Designing a minibinder against a RidA family protein

The target was a RidA family protein from Anaerovibrio.

Target sequence: VHHETGAPLADNITQQTLDALHNVELVLNAAGLKKENVIMCHVYIPNVEYWDEVNAAYAKFFGDHKPARVVVPSRELHGGALVEIEAMAEIPNNK

Starting binder sequence: RSYTIRVVGRDPDEFELSGYDPDEDEPVVSTFDEDDLKDELARFVQFLERKADDSDSLRLRIALRAQ

This is the structural model for those sequences.
Amino acid sequence: VHHETGAPLADNITQQTLDALHNVELVLNAAGLKKENVIMCHVYIPNVEYWDEVNAAYAKFFGDHKPARVVVPSRELHGGALVEIEAMAEIPNNK
Amino acid sequence: RSYTIRVVGRDPDEFELSGYDPDEDEPVVSTFDEDDLKDELARFVQFLERKADDSDSLRLRIALRAQ
Repeated sequence: VHHETGAPLADNITQQTLDALHNVELVLNAAGLKKENVIMCHVYIPNVEYWDEVNAAYAKFFGDHKPARVVVPSRELHGGALVEIEAMAEIPNNK
Repeated sequence: RSYTIRVVGRDPDEFELSGYDPDEDEPVVSTFDEDDLKDELARFVQFLERKADDSDSLRLRIALRAQ
């Protein structure tokens, strides 16, 4: 994965999904969180044909933790990306 | 009430953080690079922890791109 470009090869949706999720994990870790804190993701794909591969990569990444997933077929993504991911995580409220 | 910190990737390795502060009447927005991300997130979390009570939830929303 090239952090500066952010784009894997154009026709490898599985690796792009894993790379996007790993980038989300970098931000989670910076906040002191882990993938287990994620409660939901929106996953944007430019073509519904990618549905099954994206879902498989997503399940592989999260393993036994199964946050809610909303896959959104959308139009053109930035930079020609095949997938973009928006994640929502819970930050513990220790009051 | 839910308080949310938003993290948006704007360029490779550049991040925009925002969080709502109802006492300020406008969102708090900062932009910085990946090296500063941990410290800036800690500051936003601490700010919201002072505002939230035990019934509030705190959330982190991460988007690689803003729509």

All structures and effects on binding were computed with a model, not measured.

1. E49H/I62W ranked far worse than the starting design. In the binder's fourth strand, I62 had rested against the target's helical V24, V27 and L28. Tryptophan kept these contacts and extended to target A87, M88 and A89, perhaps crowding the site. In the binder's helix, position 49 exchanged a backbone hydrogen bond to target K95 for a bond to the backbone of target P92.

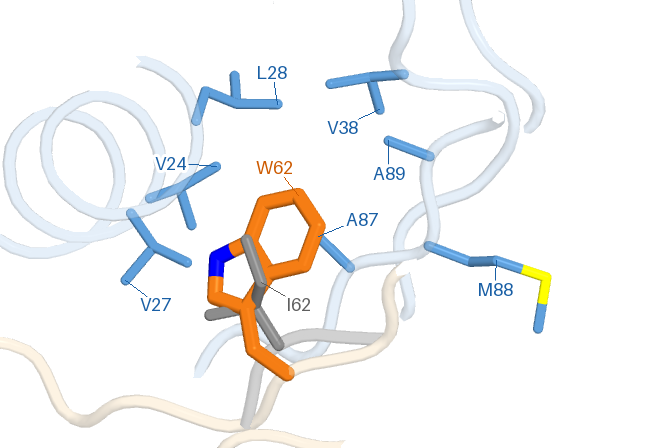
I62W is shown among target V24, V27, L28 and A87, with the old side chain gray, the new one orange and target residues blue. These views use one predicted model apiece and draw its polar contacts as dashes; some don't hold up in repeat predictions, and the text doesn't count them.

2. L37V/R50K was predicted to weaken binding greatly. Both sites lay in the binder's helix, where L37 had touched target V27 and A30 and R50 had only grazed target K95. The variant could not be placed reliably, so a loss of reach with the shorter valine is only a possible explanation.

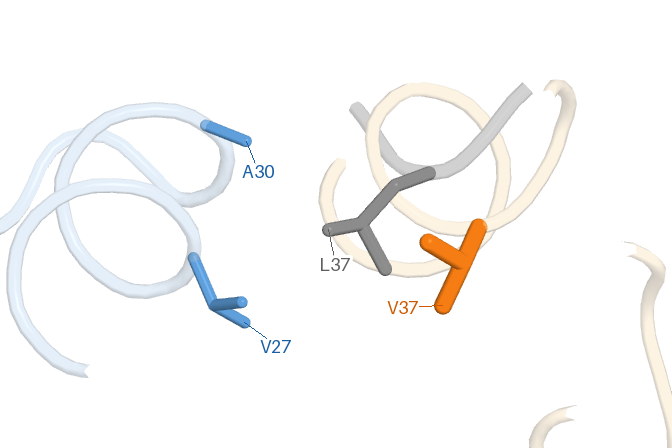
L37V is shown beside target V27 and A30.

3. P12E/D54E/R59L left predicted binding about unchanged. In the binder's loops, position 12 still had no stable partner and position 54 still touched target K95. In the fourth strand, L59 lost arginine's contact with target I39 and only brushed M88 and its neighbours. A new backbone hydrogen bond between binder L64 and target I85 may have compensated.

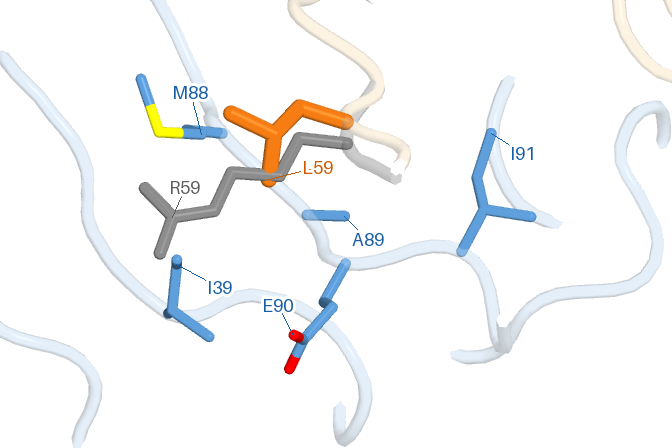
R59L is shown with target I39 and M88 to I91.

4. D13Y/L58E/L60T was far inferior by the score, and its placement was uncertain. Binder D13 had made no lasting contact, but L58 and L60 had paired with the backbone of target I91 and A89, while their side chains together covered target L33 and I91. Polar replacements probably suited this nonpolar patch poorly.

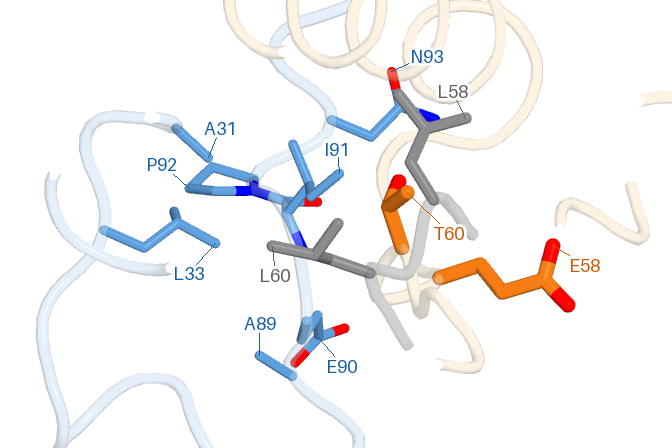
L58E and L60T are overlaid on the earlier pose near target L33, A89, I91 and N93.

5. R61Q/Q67R ranked about level with the starting design. Binder Q61 stayed against target M88 but gave up the salt bridge to target E86, and the binder's last residue found no consistent partner in either form. That salt bridge therefore appeared dispensable.

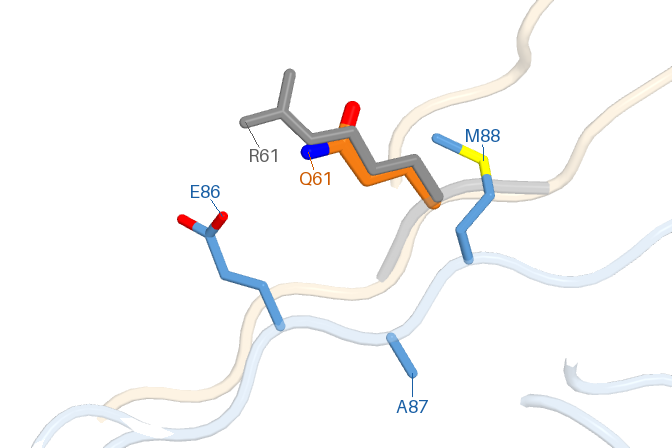
R61Q is shown with target E86, A87 and M88.

6. With P12Q/D54N/D56V, predicted binding was sharply reduced, and no dependable complex emerged. Of these binder loop residues, D54 had touched target K95, D56 had made a backbone hydrogen bond to target N93, and P12 had no regular contact. Aspartate fits turns more readily than branched valine, so a distorted loop is one plausible cause.

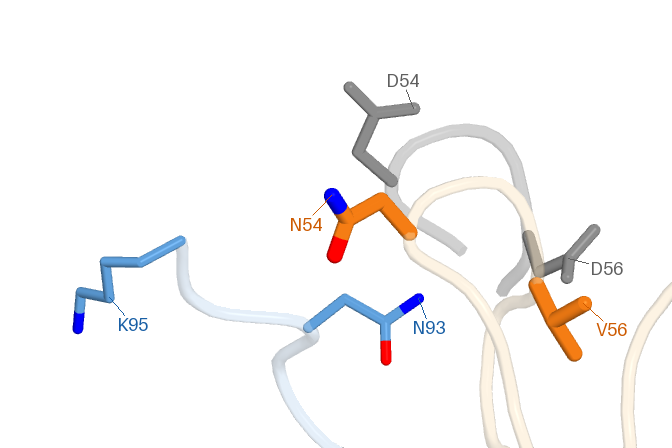
D54N and D56V are shown near target N93 and K95.

7. E49A/L58Y was predicted to bind far worse, leaving its orientation unresolved. Binder E49 had made a backbone hydrogen bond to target K95, and L58 had lain against target I91 and N93. Tyrosine may have been too bulky at this end of the strand, although the alanine could also have contributed.

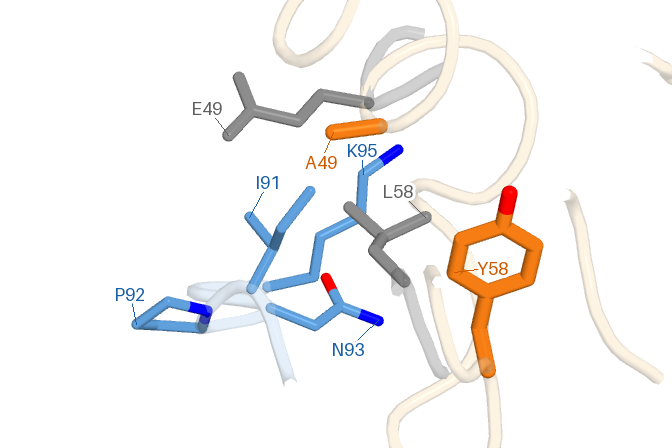
E49A and L58Y are overlaid on the earlier pose beside target I91, P92, N93 and K95.

8. L37W/I62F/R65Y ranked far worse, and the model settled on no clear arrangement. Binder L37 and I62 had both met the target helix around V27, while R65 had hydrogen-bonded to target H78. As in variant 1, an aromatic ring at 62 may have fitted badly, but its effect was not isolated.

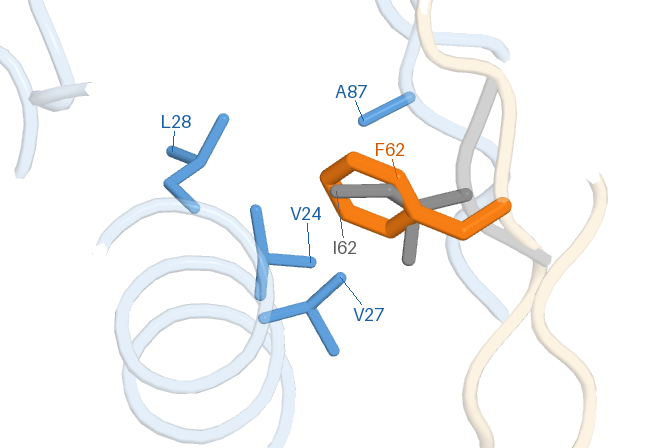
I62F is shown among target V24, V27, L28 and A87.

9. L60F/Q67I greatly reduced predicted binding and gave no trustworthy complex. Binder position 67 had lacked a stable contact and had tolerated arginine. Suspicion therefore fell on position 60, where a rigid ring may not have fitted the space leucine occupied against target L33 and I91.

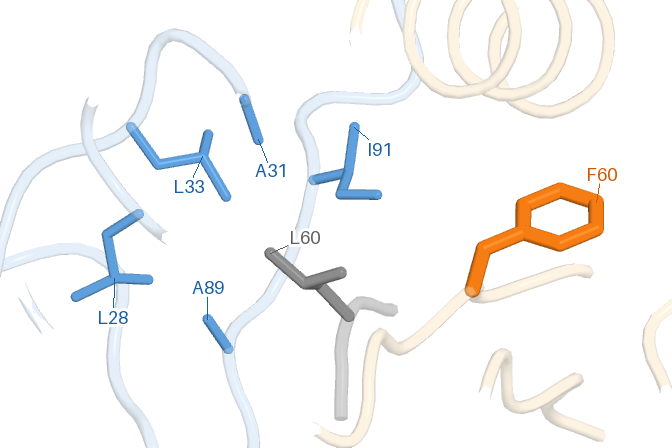
L60F is overlaid on the earlier pose among target L28, L33, A89 and I91.

10. E34R/R59N was inferior by the score. From the binder's helix, R34 gained a salt bridge to target E4 and contact with A30, whereas N59 lost the strand's contacts with target I39 and M88. The binder also shifted, rearranging its contacts along the target helix. The new ion pair apparently did not offset these other changes.

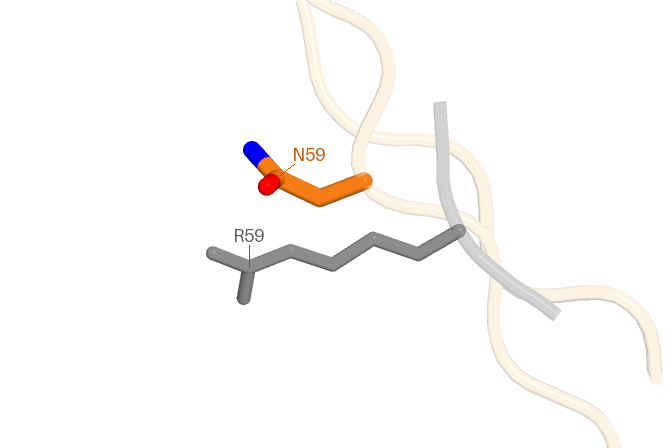
R59N is shown with the old binder overlaid on the new pose and no target residue near enough to draw.

11. E49F/A52V was predicted to weaken binding. Binder F49 lay against target I91 and N93, but both substituted positions lost their backbone hydrogen bonds to target K95, and binder D53 lost its bond to target N93. Loosening around the target's tail may have outweighed gains elsewhere, including a backbone bond to target I85.

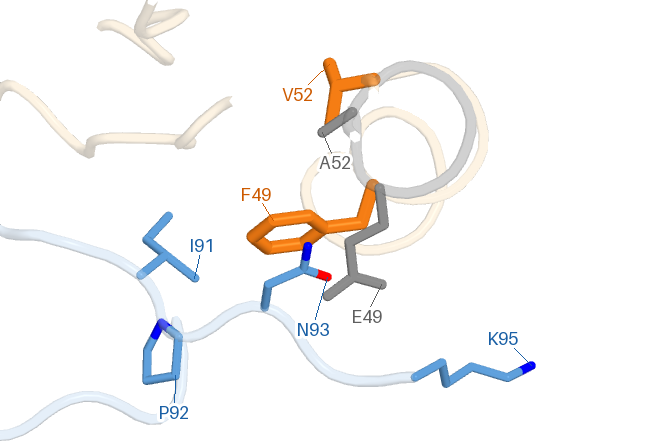
E49F and A52V are shown with target I91, P92, N93 and K95.

12. E49Q/A63R ranked better and replaced the starting design as the best design so far. Binder A63 had touched only target E86, while the longer arginine also reached Y44 and formed a salt bridge with E84, a good match for this acidic surface. Binder Q49 kept the backbone bond to target K95, touched I91 and hydrogen-bonded to the backbone of P92. Strand pairing also extended to binder L64 and target I85. Either substitution, or both, could have produced the gain.

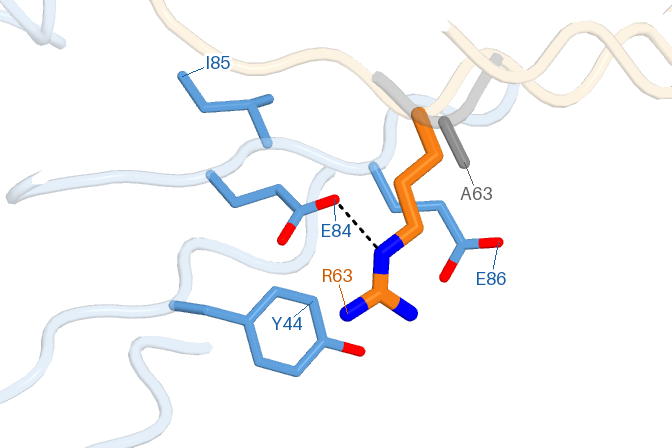
A63R is shown with target Y44, E84, I85 and E86.

13. Adding F15W/L41V/R61V left predicted binding essentially unchanged, and the substitutions were not kept. W15, in the binder's second strand, gained contact with target V27, and helical V41 still touched target A30 and A31. Binder V61 rested on target E86 and M88 without a salt bridge, again suggesting that this position needed no charge.

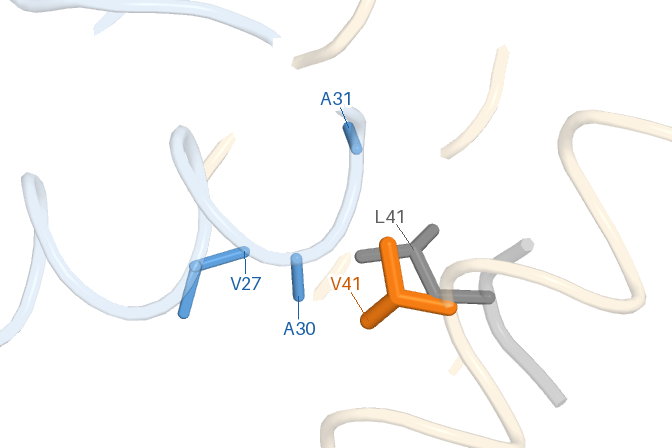
L41V is shown beside target V27, A30 and A31.

14. A52S/I62S/R63F was predicted to bind far worse, with no reliable placement. Serine at binder position 62 would offer little to target V24, V27 and L28, and phenylalanine at 63 could not form the salt bridge to target E84. Both are plausible losses, while the effect at binder position 52, previously bonded through the backbone to target K95, was unclear.

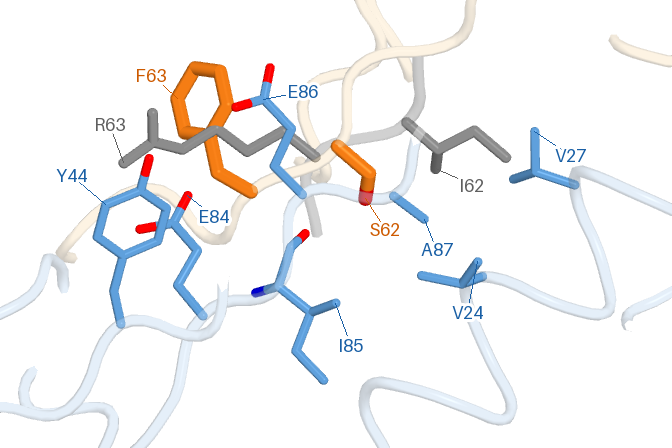
I62S and R63F are overlaid on the earlier pose near target V24, V27, Y44, E84 and E86.

15. K38D/R59L/R61V was superior by the score and was carried forward with E49Q/A63R. In the binder's helix, D38 touched target A30 as lysine had. Binder L59 and V61 both met target M88, a good partner for nonpolar side chains, although the contact with target I39 was lost. The salt bridge to target E86 passed from binder position 61 to R63. Removing nearby positive charges may have helped R63, but R59L and R61V had each appeared in variants with no gain, so the benefit could lie in K38D or in the combination.

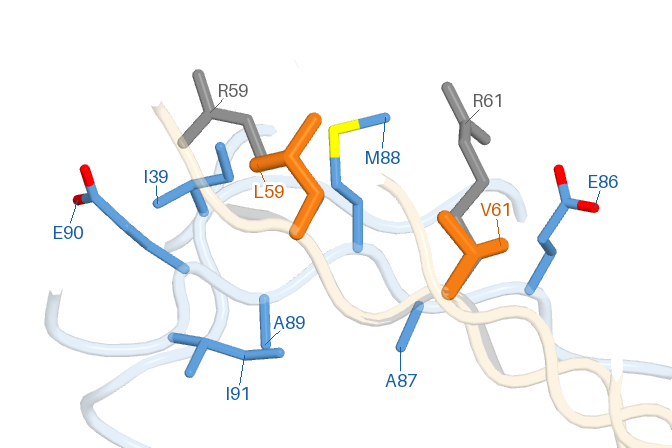
R59L and R61V are shown with target I39 and E86 to I91.

16. D11N/F47E/D56G ranked far worse than the best design so far, and its position on the target was uncertain. Binder D11 had only skimmed target H78, F47 had no persistent target contact, and D56 had made a backbone bond to target N93. Glycine might have loosened the loop, or glutamate at 47 might have destabilized the binder's own fold. The contacts did not settle the cause.

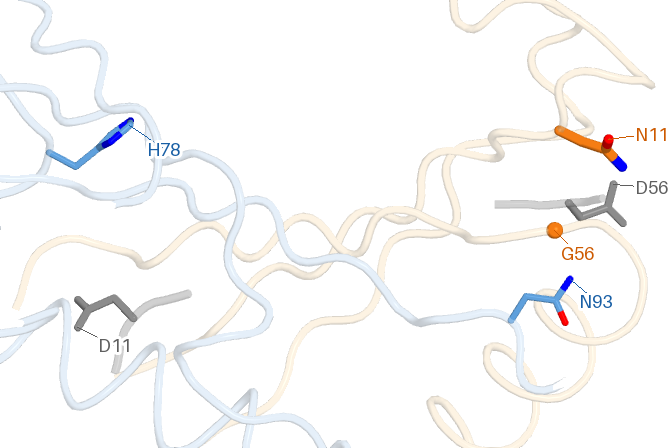
D11N and D56G are shown with target H78 and N93.

17. P12R/V61A/L64F was predicted to weaken binding markedly. Binder R12 found no stable partner, and A61 kept target M88 but lost E86. Binder F64 retained leucine's contacts with target N23 and V24 and added V27. Meanwhile, the unchanged binder R63 lost its packing against target Y44 and E84 and its salt bridge to E86, suggesting that the cost came through a disturbed neighbour.

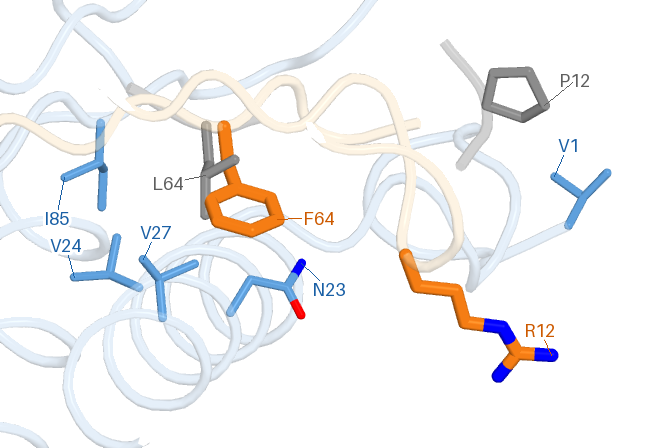
P12R and L64F are shown with target V1, N23, V24, V27 and I85.

18. L41V/D53E ranked about the same and was not retained. Binder V41 lost target V27 but kept A30 and A31, while binder L37 picked up the V27 contact. In the binder's loop, E53 preserved the backbone bond to target N93. Both conservative changes seemed to be absorbed by small adjustments in packing.

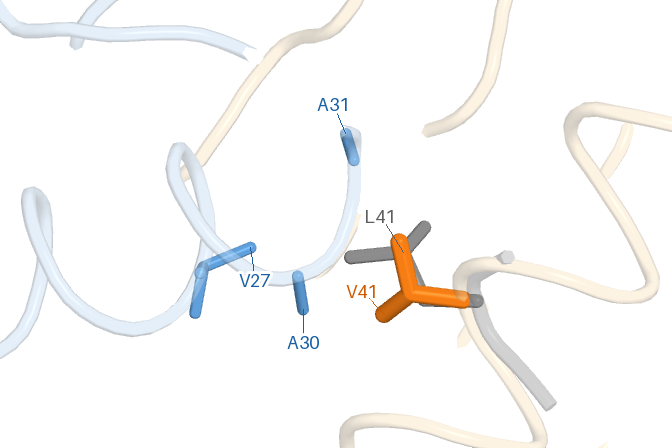
L41V is shown near target V27, A30 and A31.

19. E34D/I62Q was far inferior by the score. The shorter D34 in the binder's helix lost contact with target H3. Binder Q62 left target V24, V27 and L28 and lost the backbone pairing with A87, and binder R63 lost its salt bridge to target E86. A polar amide was probably a poor match for the hydrophobic site that isoleucine had filled.

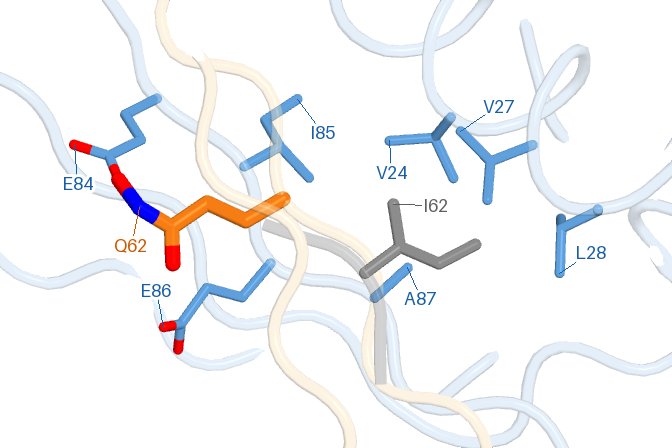
I62Q is shown with target V24, V27, L28 and E84 to A87.

The best design overall was variant 15, which carried K38D/E49Q/R59L/R61V/A63R. It ranked far better than the start, and its interface was predicted with confidence.

Final binder sequence: RSYTIRVVGRDPDEFELSGYDPDEDEPVVSTFDEDDLDDELARFVQFLQRKADDSDSLLLVIRLRAQ

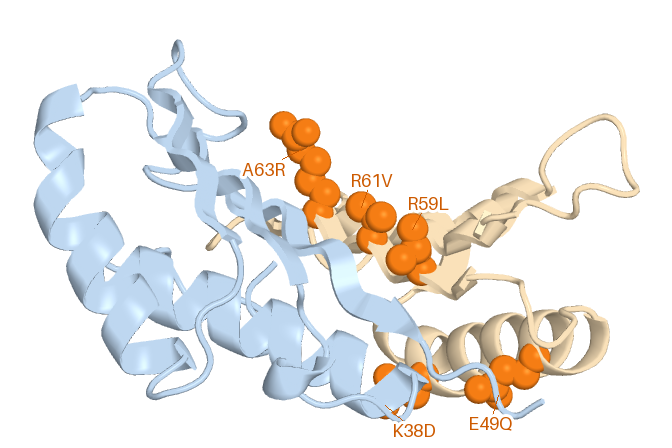
The final complex is shown with the target pale blue, the binder pale orange and the side chains that differ from the start as orange spheres.

Against this target, the predictions favor a binder strand whose positions 58, 60, 62 and 64 pair with the backbone of target I91, A89, A87 and I85. These positions suit medium-sized aliphatic side chains: isoleucine at 62, against target V24, V27 and L28, and leucine at the others. Every variant that put an aromatic or polar residue at one of them ranked far worse, although each also carried other substitutions.

On the strand's other face, the predictions favor arginine at 63 against target Y44, E84 and E86, with leucine at 59 and valine at 61 over target M88. In the binder's helix, they accept leucine or valine at 41 against target A30 and A31. Glutamine at 49, which combined packing on target I91 with a hydrogen bond to P92, and aspartate at 38 each belonged to an improved variant, though neither was tested alone. The predictions also favor keeping the binder loop's backbone bonds to target N93 and K95, and leaving binder L37 and D56 alone, since every variant that replaced either ranked far worse.